The target is ribosomal processing cysteine protease Prp from Phascolarctobacterium.

Target sequence: MVSVDLFRNRQGMITGYKVSGHAGYSEEGSDIVCSAVSALTQAPLLGLEKHLKLNPSYVVNQEDGIFEVALNSAPTDLTEAILQTMIYGVESIARQCPQYVRIQEHRR

Starting minibinder sequence: SKERVRRIFSDTFDDVEENGPSDAESKEAMYATLMIILPMVARGAYGLSEEEVEELREEFEARAREQIEEARRREQ

Co-folded model of the target and the binder:
């Protein structure tokens, strides 16, 4: 199971997210889902950095299978647009493969 | 597998068009991000050929451009 945890502030805007777990436990097809979720959750970092010229922080712990991103500045409509794009993509995968992918939201 | 990738991106584009922001600047950011994601998913995860990736890229790039241009016209 790959989990995508979204962190929102009191205004409901995304301030960060965490990707954890493994779908790539040797079963054919689960490796594909894990790779697709990785692409969907890593590419927004490029959008934030290259398109919006921001400097989000991120942590990669390959040993524990954790990838975490946090905005270092107040979220804007543009950061929300980019991150919501990721959510739409992950939701599409979760609908097709619900046993491998889960999205959860957390208010901070 | 090409059809599965098409469904993922078609669903995502549908969501952006139906539920996403209407302003051109936000659409530009969203579609730019999707065009980064597409080859990573198609080639990197689903192993599609360069020809299959290019077909999908052209299809969704055209769709993105139309939506951005429409939004820009409304803002003039």
């Amino acid at each position: 199971m790959v989990s995508v945890d979204l962190f929102r502030n009191r205004q409901g805007m995304i301030t960060g997210y965490k990707v954890s777990g493994h779908a790539g436990y040797s079963e054919e097809g689960s490796d594909i889902v894990c790779s697709a979720v990785s692409a969907l959750t890593q590419a927004p970092l490029l959008g934030l950095e290259k398109h919006l010229k921001l400097n989000p922080s991120y942590v990669v712990n390959q040993e524990d299978g954790i990838f975490e991103v946090a905005l270092n500045s107040a979220p804007t409509d543009l950061t929300e647009a980019i991150l919501q794009t990721m959510i739409y993509g992950v939701e599409s995968i979760a609908r097709q493969c619900p046993q491998y992918v889960r999205i959860q939201e957390h208010r901070r | 597998s090409k059809e599965r990738v098409r469904r993922i991106f078609s669903d995502t584009f549908d969501d952006v068009e139906e539920n996403g922001p209407s302003d051109a600047e936000s659409k530009e950011a969203m579609y730019a991000t999707l065009m980064i994601i597409l080859p990573m998913v198609a080639r990197g995860a689903y192993g599609l050929s360069e020809e299959e990736v290019e077909e999908l890229r052209e299809e969704f790039e055209a769709r993105a451009r139309e939506q951005i241009e429409e939004a820009r016209r409304r803002e003039q």

All structures here are computed, and every effect on binding is a prediction rather than a measurement.

Better, worse or tie: how is the binder's R4Q+D15E variant predicted to compare with the starting design?

Worse. In the binder's first helix, Asp15 packs against target Tyr88 and forms a salt bridge with target Arg95. The longer Glu15 keeps the packing but loses the bridge, while Gln4 gives up a faint contact with target Gln96. Either loss could matter, and the starting design remains the running best.

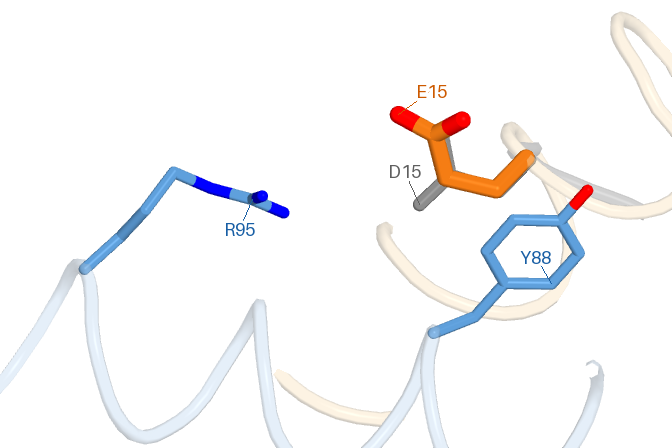
D15E beside target Tyr88 and Arg95, with the old side chain gray, the new one orange and target residues blue. Here and below, any dashes link polar atoms that lie close in one sampled model; the text follows the consensus of the predictions, so the two can differ.

Is the A32R variant predicted to bind more strongly than the running best?

No, more weakly. In the binder's second helix, Arg32 rests against target His51, which alanine only grazed. Elsewhere, binder Thr33 gains target Thr85 and binder Ala29 loses target Ile82, so the longer side chain may bring an unhelpful shift in packing.

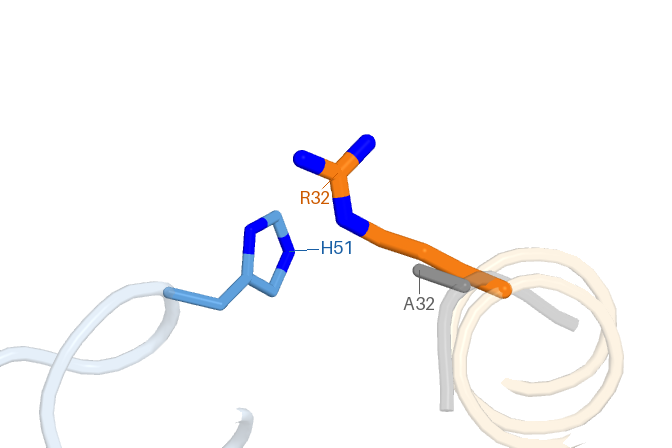
A32R beside target His51.

Which way, if any, does predicted binding move with D15L+E28D+I36E?

Sharply downward. Binder Leu15 still meets target Tyr88 but cannot form the salt bridge, and Asp28 loses a light touch on target His51. Binder Ile36 had packed against target Leu46, which Glu36 hardly reaches. A charge beside that nonpolar side chain is plausibly costly, though this step does not separate the replacements.

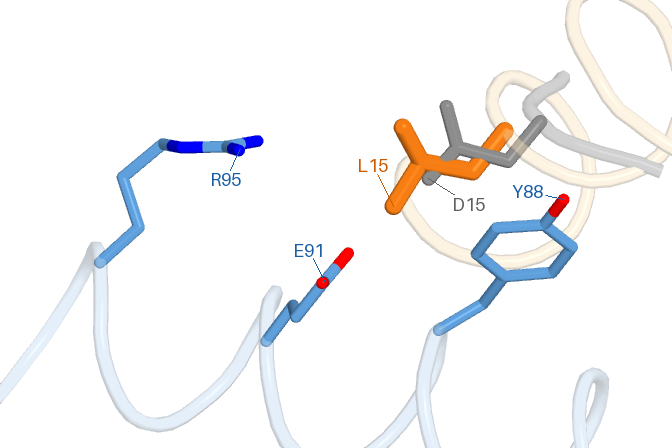
D15L with target Tyr88, Glu91 and Arg95.

Is the M30R variant expected to be a stronger or weaker binder than the running best?

Much weaker. Binder Met30, in the second helix, lies across target Ala81, Thr85 and Tyr88. With arginine there, the binder cannot be placed reliably. The patch probably suits a flexible, nonpolar side chain far better than a charged one.

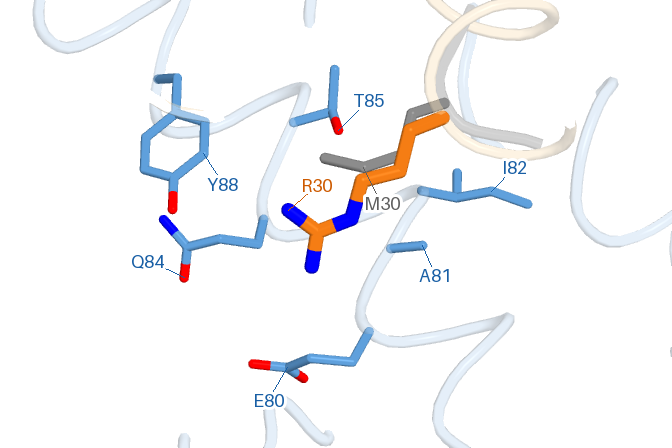
M30R among target Ala81, Gln84, Thr85 and Tyr88.

Does I8R+A32N+A45W earn a prediction of better, worse or tie?

Worse, by a wide margin. Binder Ile8 had packed against target Ile93, Ala32 had grazed target His51, and Ala45 had sat against target Ser35 and Ala36. Burying a charge at position 8 or crowding position 45 could be responsible, but the variant's placement is too uncertain to tell.

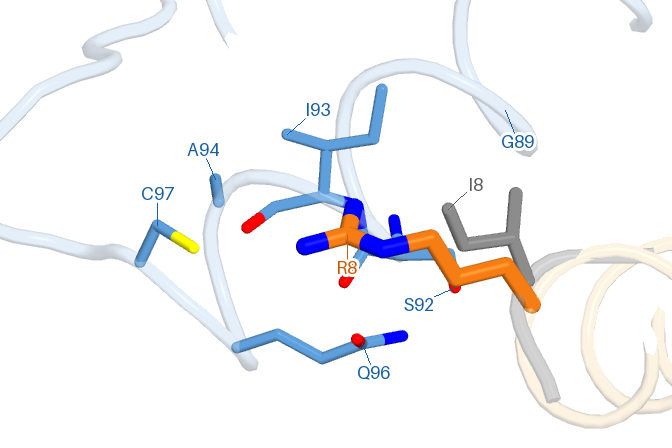
I8R laid onto the earlier design's pose, near target Ser92, Ile93 and Gln96.

Is the L34A variant a stronger predicted binder than the running best?

No, weaker. Binder Leu34 packs against target Thr85, which alanine scarcely reaches. Binder Asp11, Met30 and Thr33 gain packing, but Thr12 loses target Gly89 and Ala29 loses target Ile82. In this setting, the gains apparently fail to cover the losses.

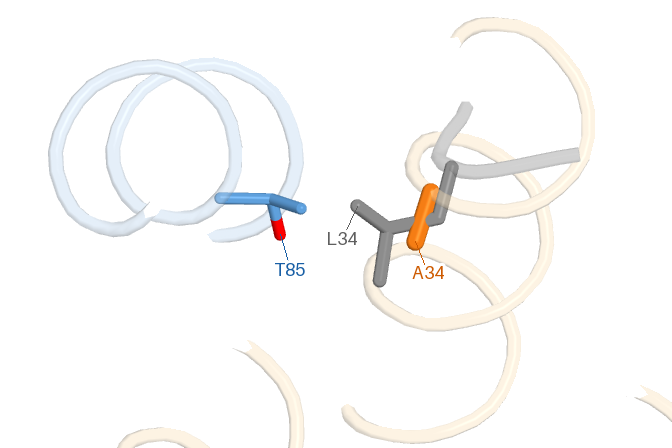
L34A beside target Thr85.

For E28L+Y46N, what is the direction of any change in computed binding?

Steeply downward. Binder Glu28 had only brushed target His51, whereas Tyr46 had leaned on target Ile32. Trading that ring for a small polar amide seems the likelier cause, although the replacements come together and yield no dependable model of the complex.

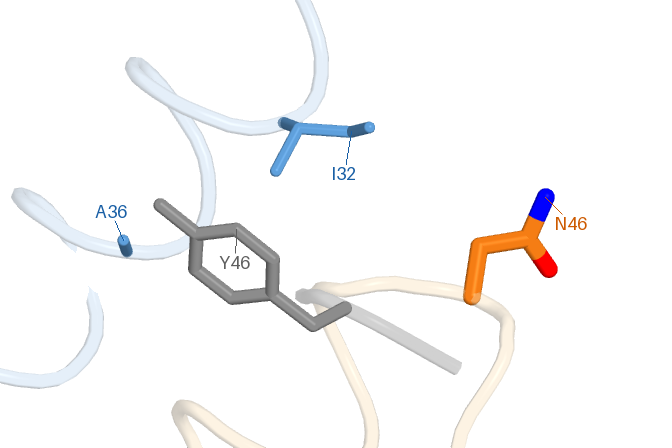
Y46N laid onto the earlier design's pose, near target Ile32 and Ala36.

Is A29V+L34A predicted to bind more strongly or more weakly than the running best?

More strongly, and it becomes the running best. Binder Ala29 had met target Ile82, while the larger Val29 reaches target Leu78 and Ala81. Binder Ala34 again makes little contact with target Thr85. Since L34A alone is unfavorable, valine makes the difference here, probably by filling out a nonpolar patch. Whether Ala34 helps alongside it is unresolved.

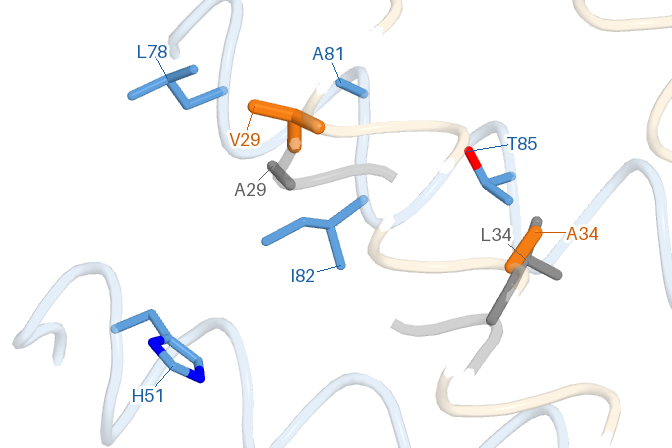
A29V+L34A with target Leu78, Ala81, Ile82 and Thr85.

Better, worse or tie: what is predicted when I8A+L38I+Y46R is added?

Far worse. The binder's Ile8 had contacted target Ile93, its Leu38 had skimmed target Leu40, and its Tyr46 had covered target Ile32 and Ala36. No trustworthy arrangement emerges for the variant. Shrinking one nonpolar contact and putting a charge at another could both contribute.

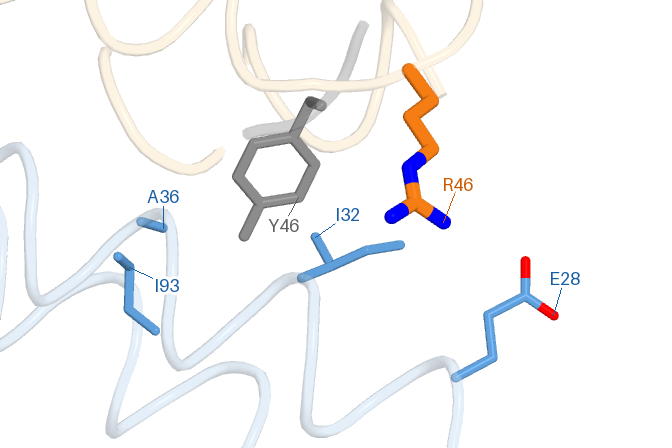
Y46R laid onto the earlier design's pose, near target Glu28, Ile32, Ala36 and Ile93.

Does adding A32R to the A29V+L34A running best give a stronger predicted binder?

Yes, stronger, and it is carried forward. Binder Ala32 has no stable target contact here, and Arg32 lightly touches target His51. Binder Glu25, Val29 and Met40 gain target Leu78, Ile82 and Ala39, respectively, while binder Val41 and Tyr46 lose some packing. The same replacement is unfavorable in the starting design, so its value appears to depend on how its neighbors seat the helix.

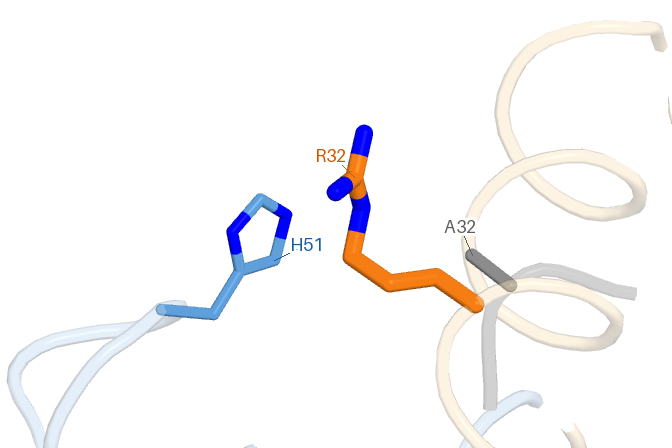
A32R next to target His51.

In which direction, if any, does E25S+A34L+V41A shift predicted binding?

Far downward. Binder Glu25 had packed against target Leu78, Ala34 had grazed target Thr85, and Val41 had brushed target Ala36, Ala39 and Leu40. Shortening two side chains while restoring leucine may unsettle the second helix, but without a reliable pose the cause stays open.

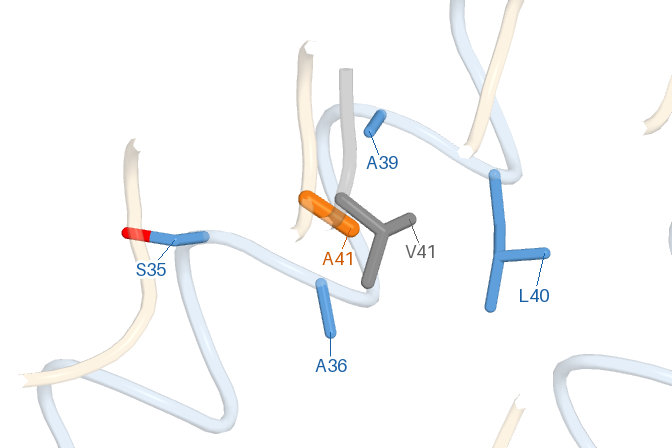
V41A with target Ser35, Ala36, Ala39 and Leu40.

Is the V16I+I37A+Y46F variant modelled as a stronger or weaker binder than the running best?

Stronger, and all three replacements are kept. Binder Ile16 preserves the contact with target Tyr88, and Phe46 that with target Ile32, suggesting that the hydroxyl at position 46 is dispensable. Binder Ala37 largely surrenders isoleucine's packing against target Leu40 and Ala43. However, binder Ile36 now settles against target Ala43 and Leu46, and binder Arg32 against target His51. The smaller residue may let the helix sit closer, though no replacement can be credited alone.

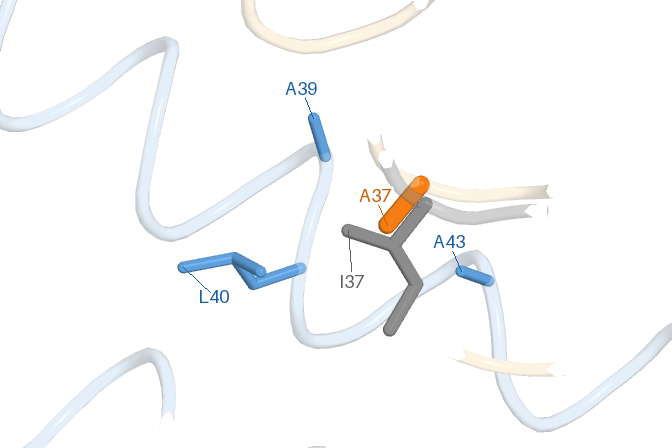
I37A facing target Ala39, Leu40 and Ala43.

Is the prediction for M40F better, worse or a tie?

A tie, so the running best keeps Met40. That binder residue packs against target Ala39, which phenylalanine only skims. The rigid ring seems to offer no advantage, and loosening this contact appears to cost little.

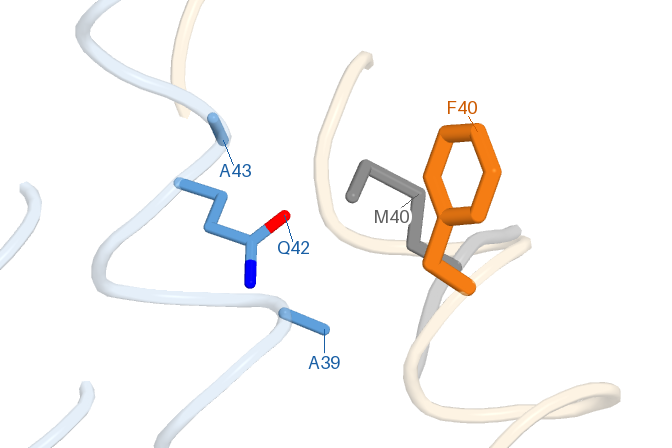
M40F near target Ala39, Gln42 and Ala43.

Is N19S+M30R expected to bind more strongly than the running best?

No, much more weakly. Binder position 19 grazes target Tyr88 either way. Binder Met30 spans target Ala81, Gln84, Thr85 and Tyr88, of which arginine retains only Ala81, and binder Ile36 also loses its packing. Given the earlier result for M30R alone, arginine is the likely cause.

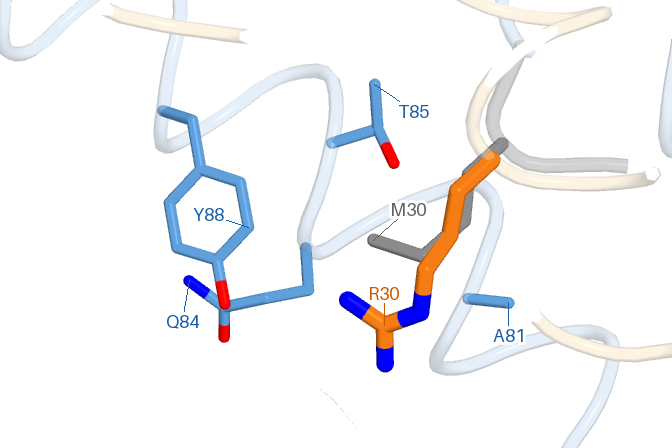
M30R with target Ala81, Gln84, Thr85 and Tyr88.

Which way, if any, does I8V move computed binding?

Neither way appreciably, and Ile8 stays. Binder Ile8 packs against target Ile93, while the shorter valine lightly touches target Gly89, Ser92, Ile93 and Gln96. The site seems to tolerate a modest trim that keeps the side chain branched and nonpolar.

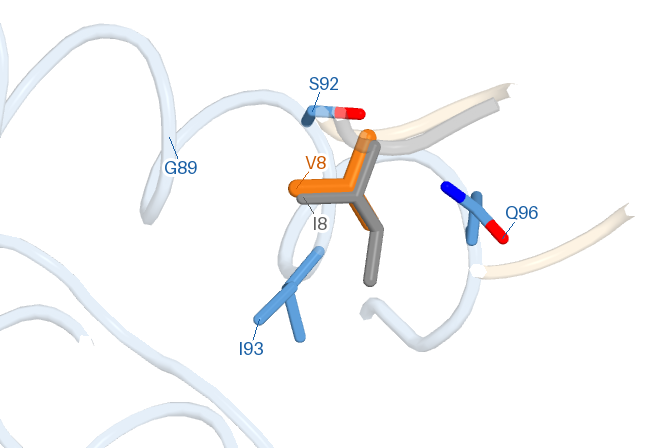
I8V among target Gly89, Ser92, Ile93 and Gln96.

Is R4F+R7M+M40Q a stronger or weaker predicted binder than the running best?

Neither: it is about on par and is not kept. Binder Arg4 had brushed target Val33 and Cys97, whereas Phe4 packs against target Gln96, as Met7 does in place of Arg7. Binder Gln40 loosens the contact with target Ala39. These effects may be small, or they may cancel.

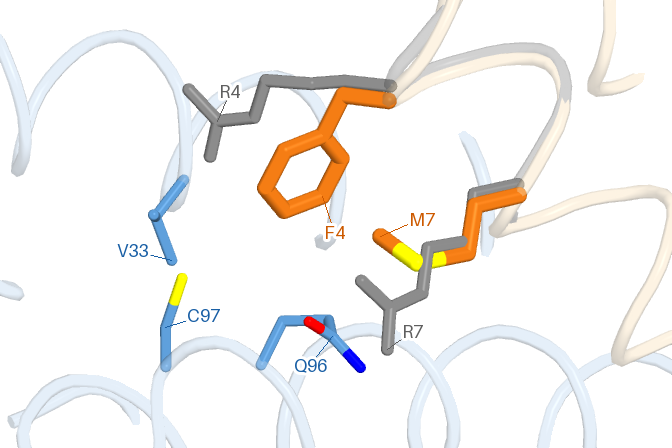
R4F+R7M with target Val33, Gln96 and Cys97.

Better, worse or tie: where does the prediction put N19V+M30Y?

Much worse. Binder Val19, like asparagine, hardly meets target Tyr88. Binder Tyr30 keeps target Ala81, Gln84 and Tyr88 but loses Thr85, and packing shifts along the second helix. The bulky ring probably fits less well than methionine, although it is not tested alone.

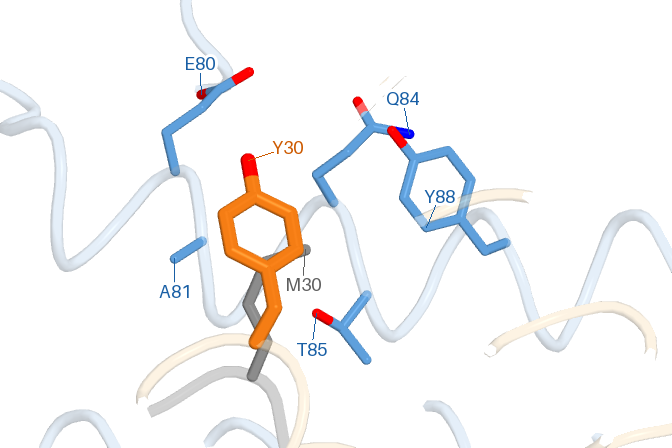
M30Y among target Ala81, Gln84, Thr85 and Tyr88.

Which design is best overall?

It is V16I+A29V+A32R+L34A+I37A+Y46F, predicted to bind far better than the starting design, with a confidently modelled interface.

Final sequence: SKERVRRIFSDTFDDIEENGPSDAESKEVMYRTAMIALPMVARGAFGLSEEEVEELREEFEARAREQIEEARRREQ

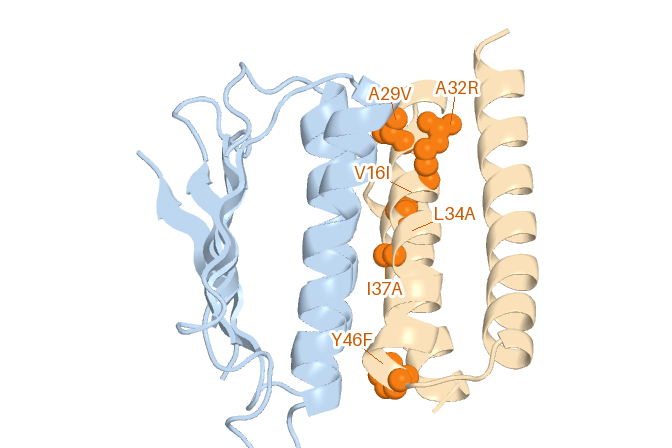
The final complex, with the target pale blue, the binder pale orange and side chains that differ from the start as orange spheres.

What does this target want from a binder?

The predictions favor nonpolar side chains of well-matched size. The clearest case is binder Met30, lying across target Ala81, Gln84, Thr85 and Tyr88. Around it, they favor binder Val29 against target Leu78 and Ile82, Ile36 against target Ala43 and Leu46, a small Ala45, and an aromatic residue at 46 against target Ile32. Binder Ala34 and Ala37 are supported only in combinations. Binder Arg32, which ends up hydrogen-bonded to target His51, helps once A29V+L34A is present.

On the binder's first helix, the predictions favor isoleucine or valine at 8 near target Ile93, with Thr12, Asp15 and Ile16 around target Tyr88. Binder Asp11, never varied, supplies a hydrogen bond to target Ser92 and the final design's salt bridge to target Arg95. Binder positions 4, 7 and 40 appear more tolerant.

The predictions argue most directly against arginine at binder position 30. With less certainty, because these come in combinations, they also disfavor tyrosine at 30, charges at 8, 36 or 46, much smaller residues at 8 or 46, bulk at 45, and replacing Asp15.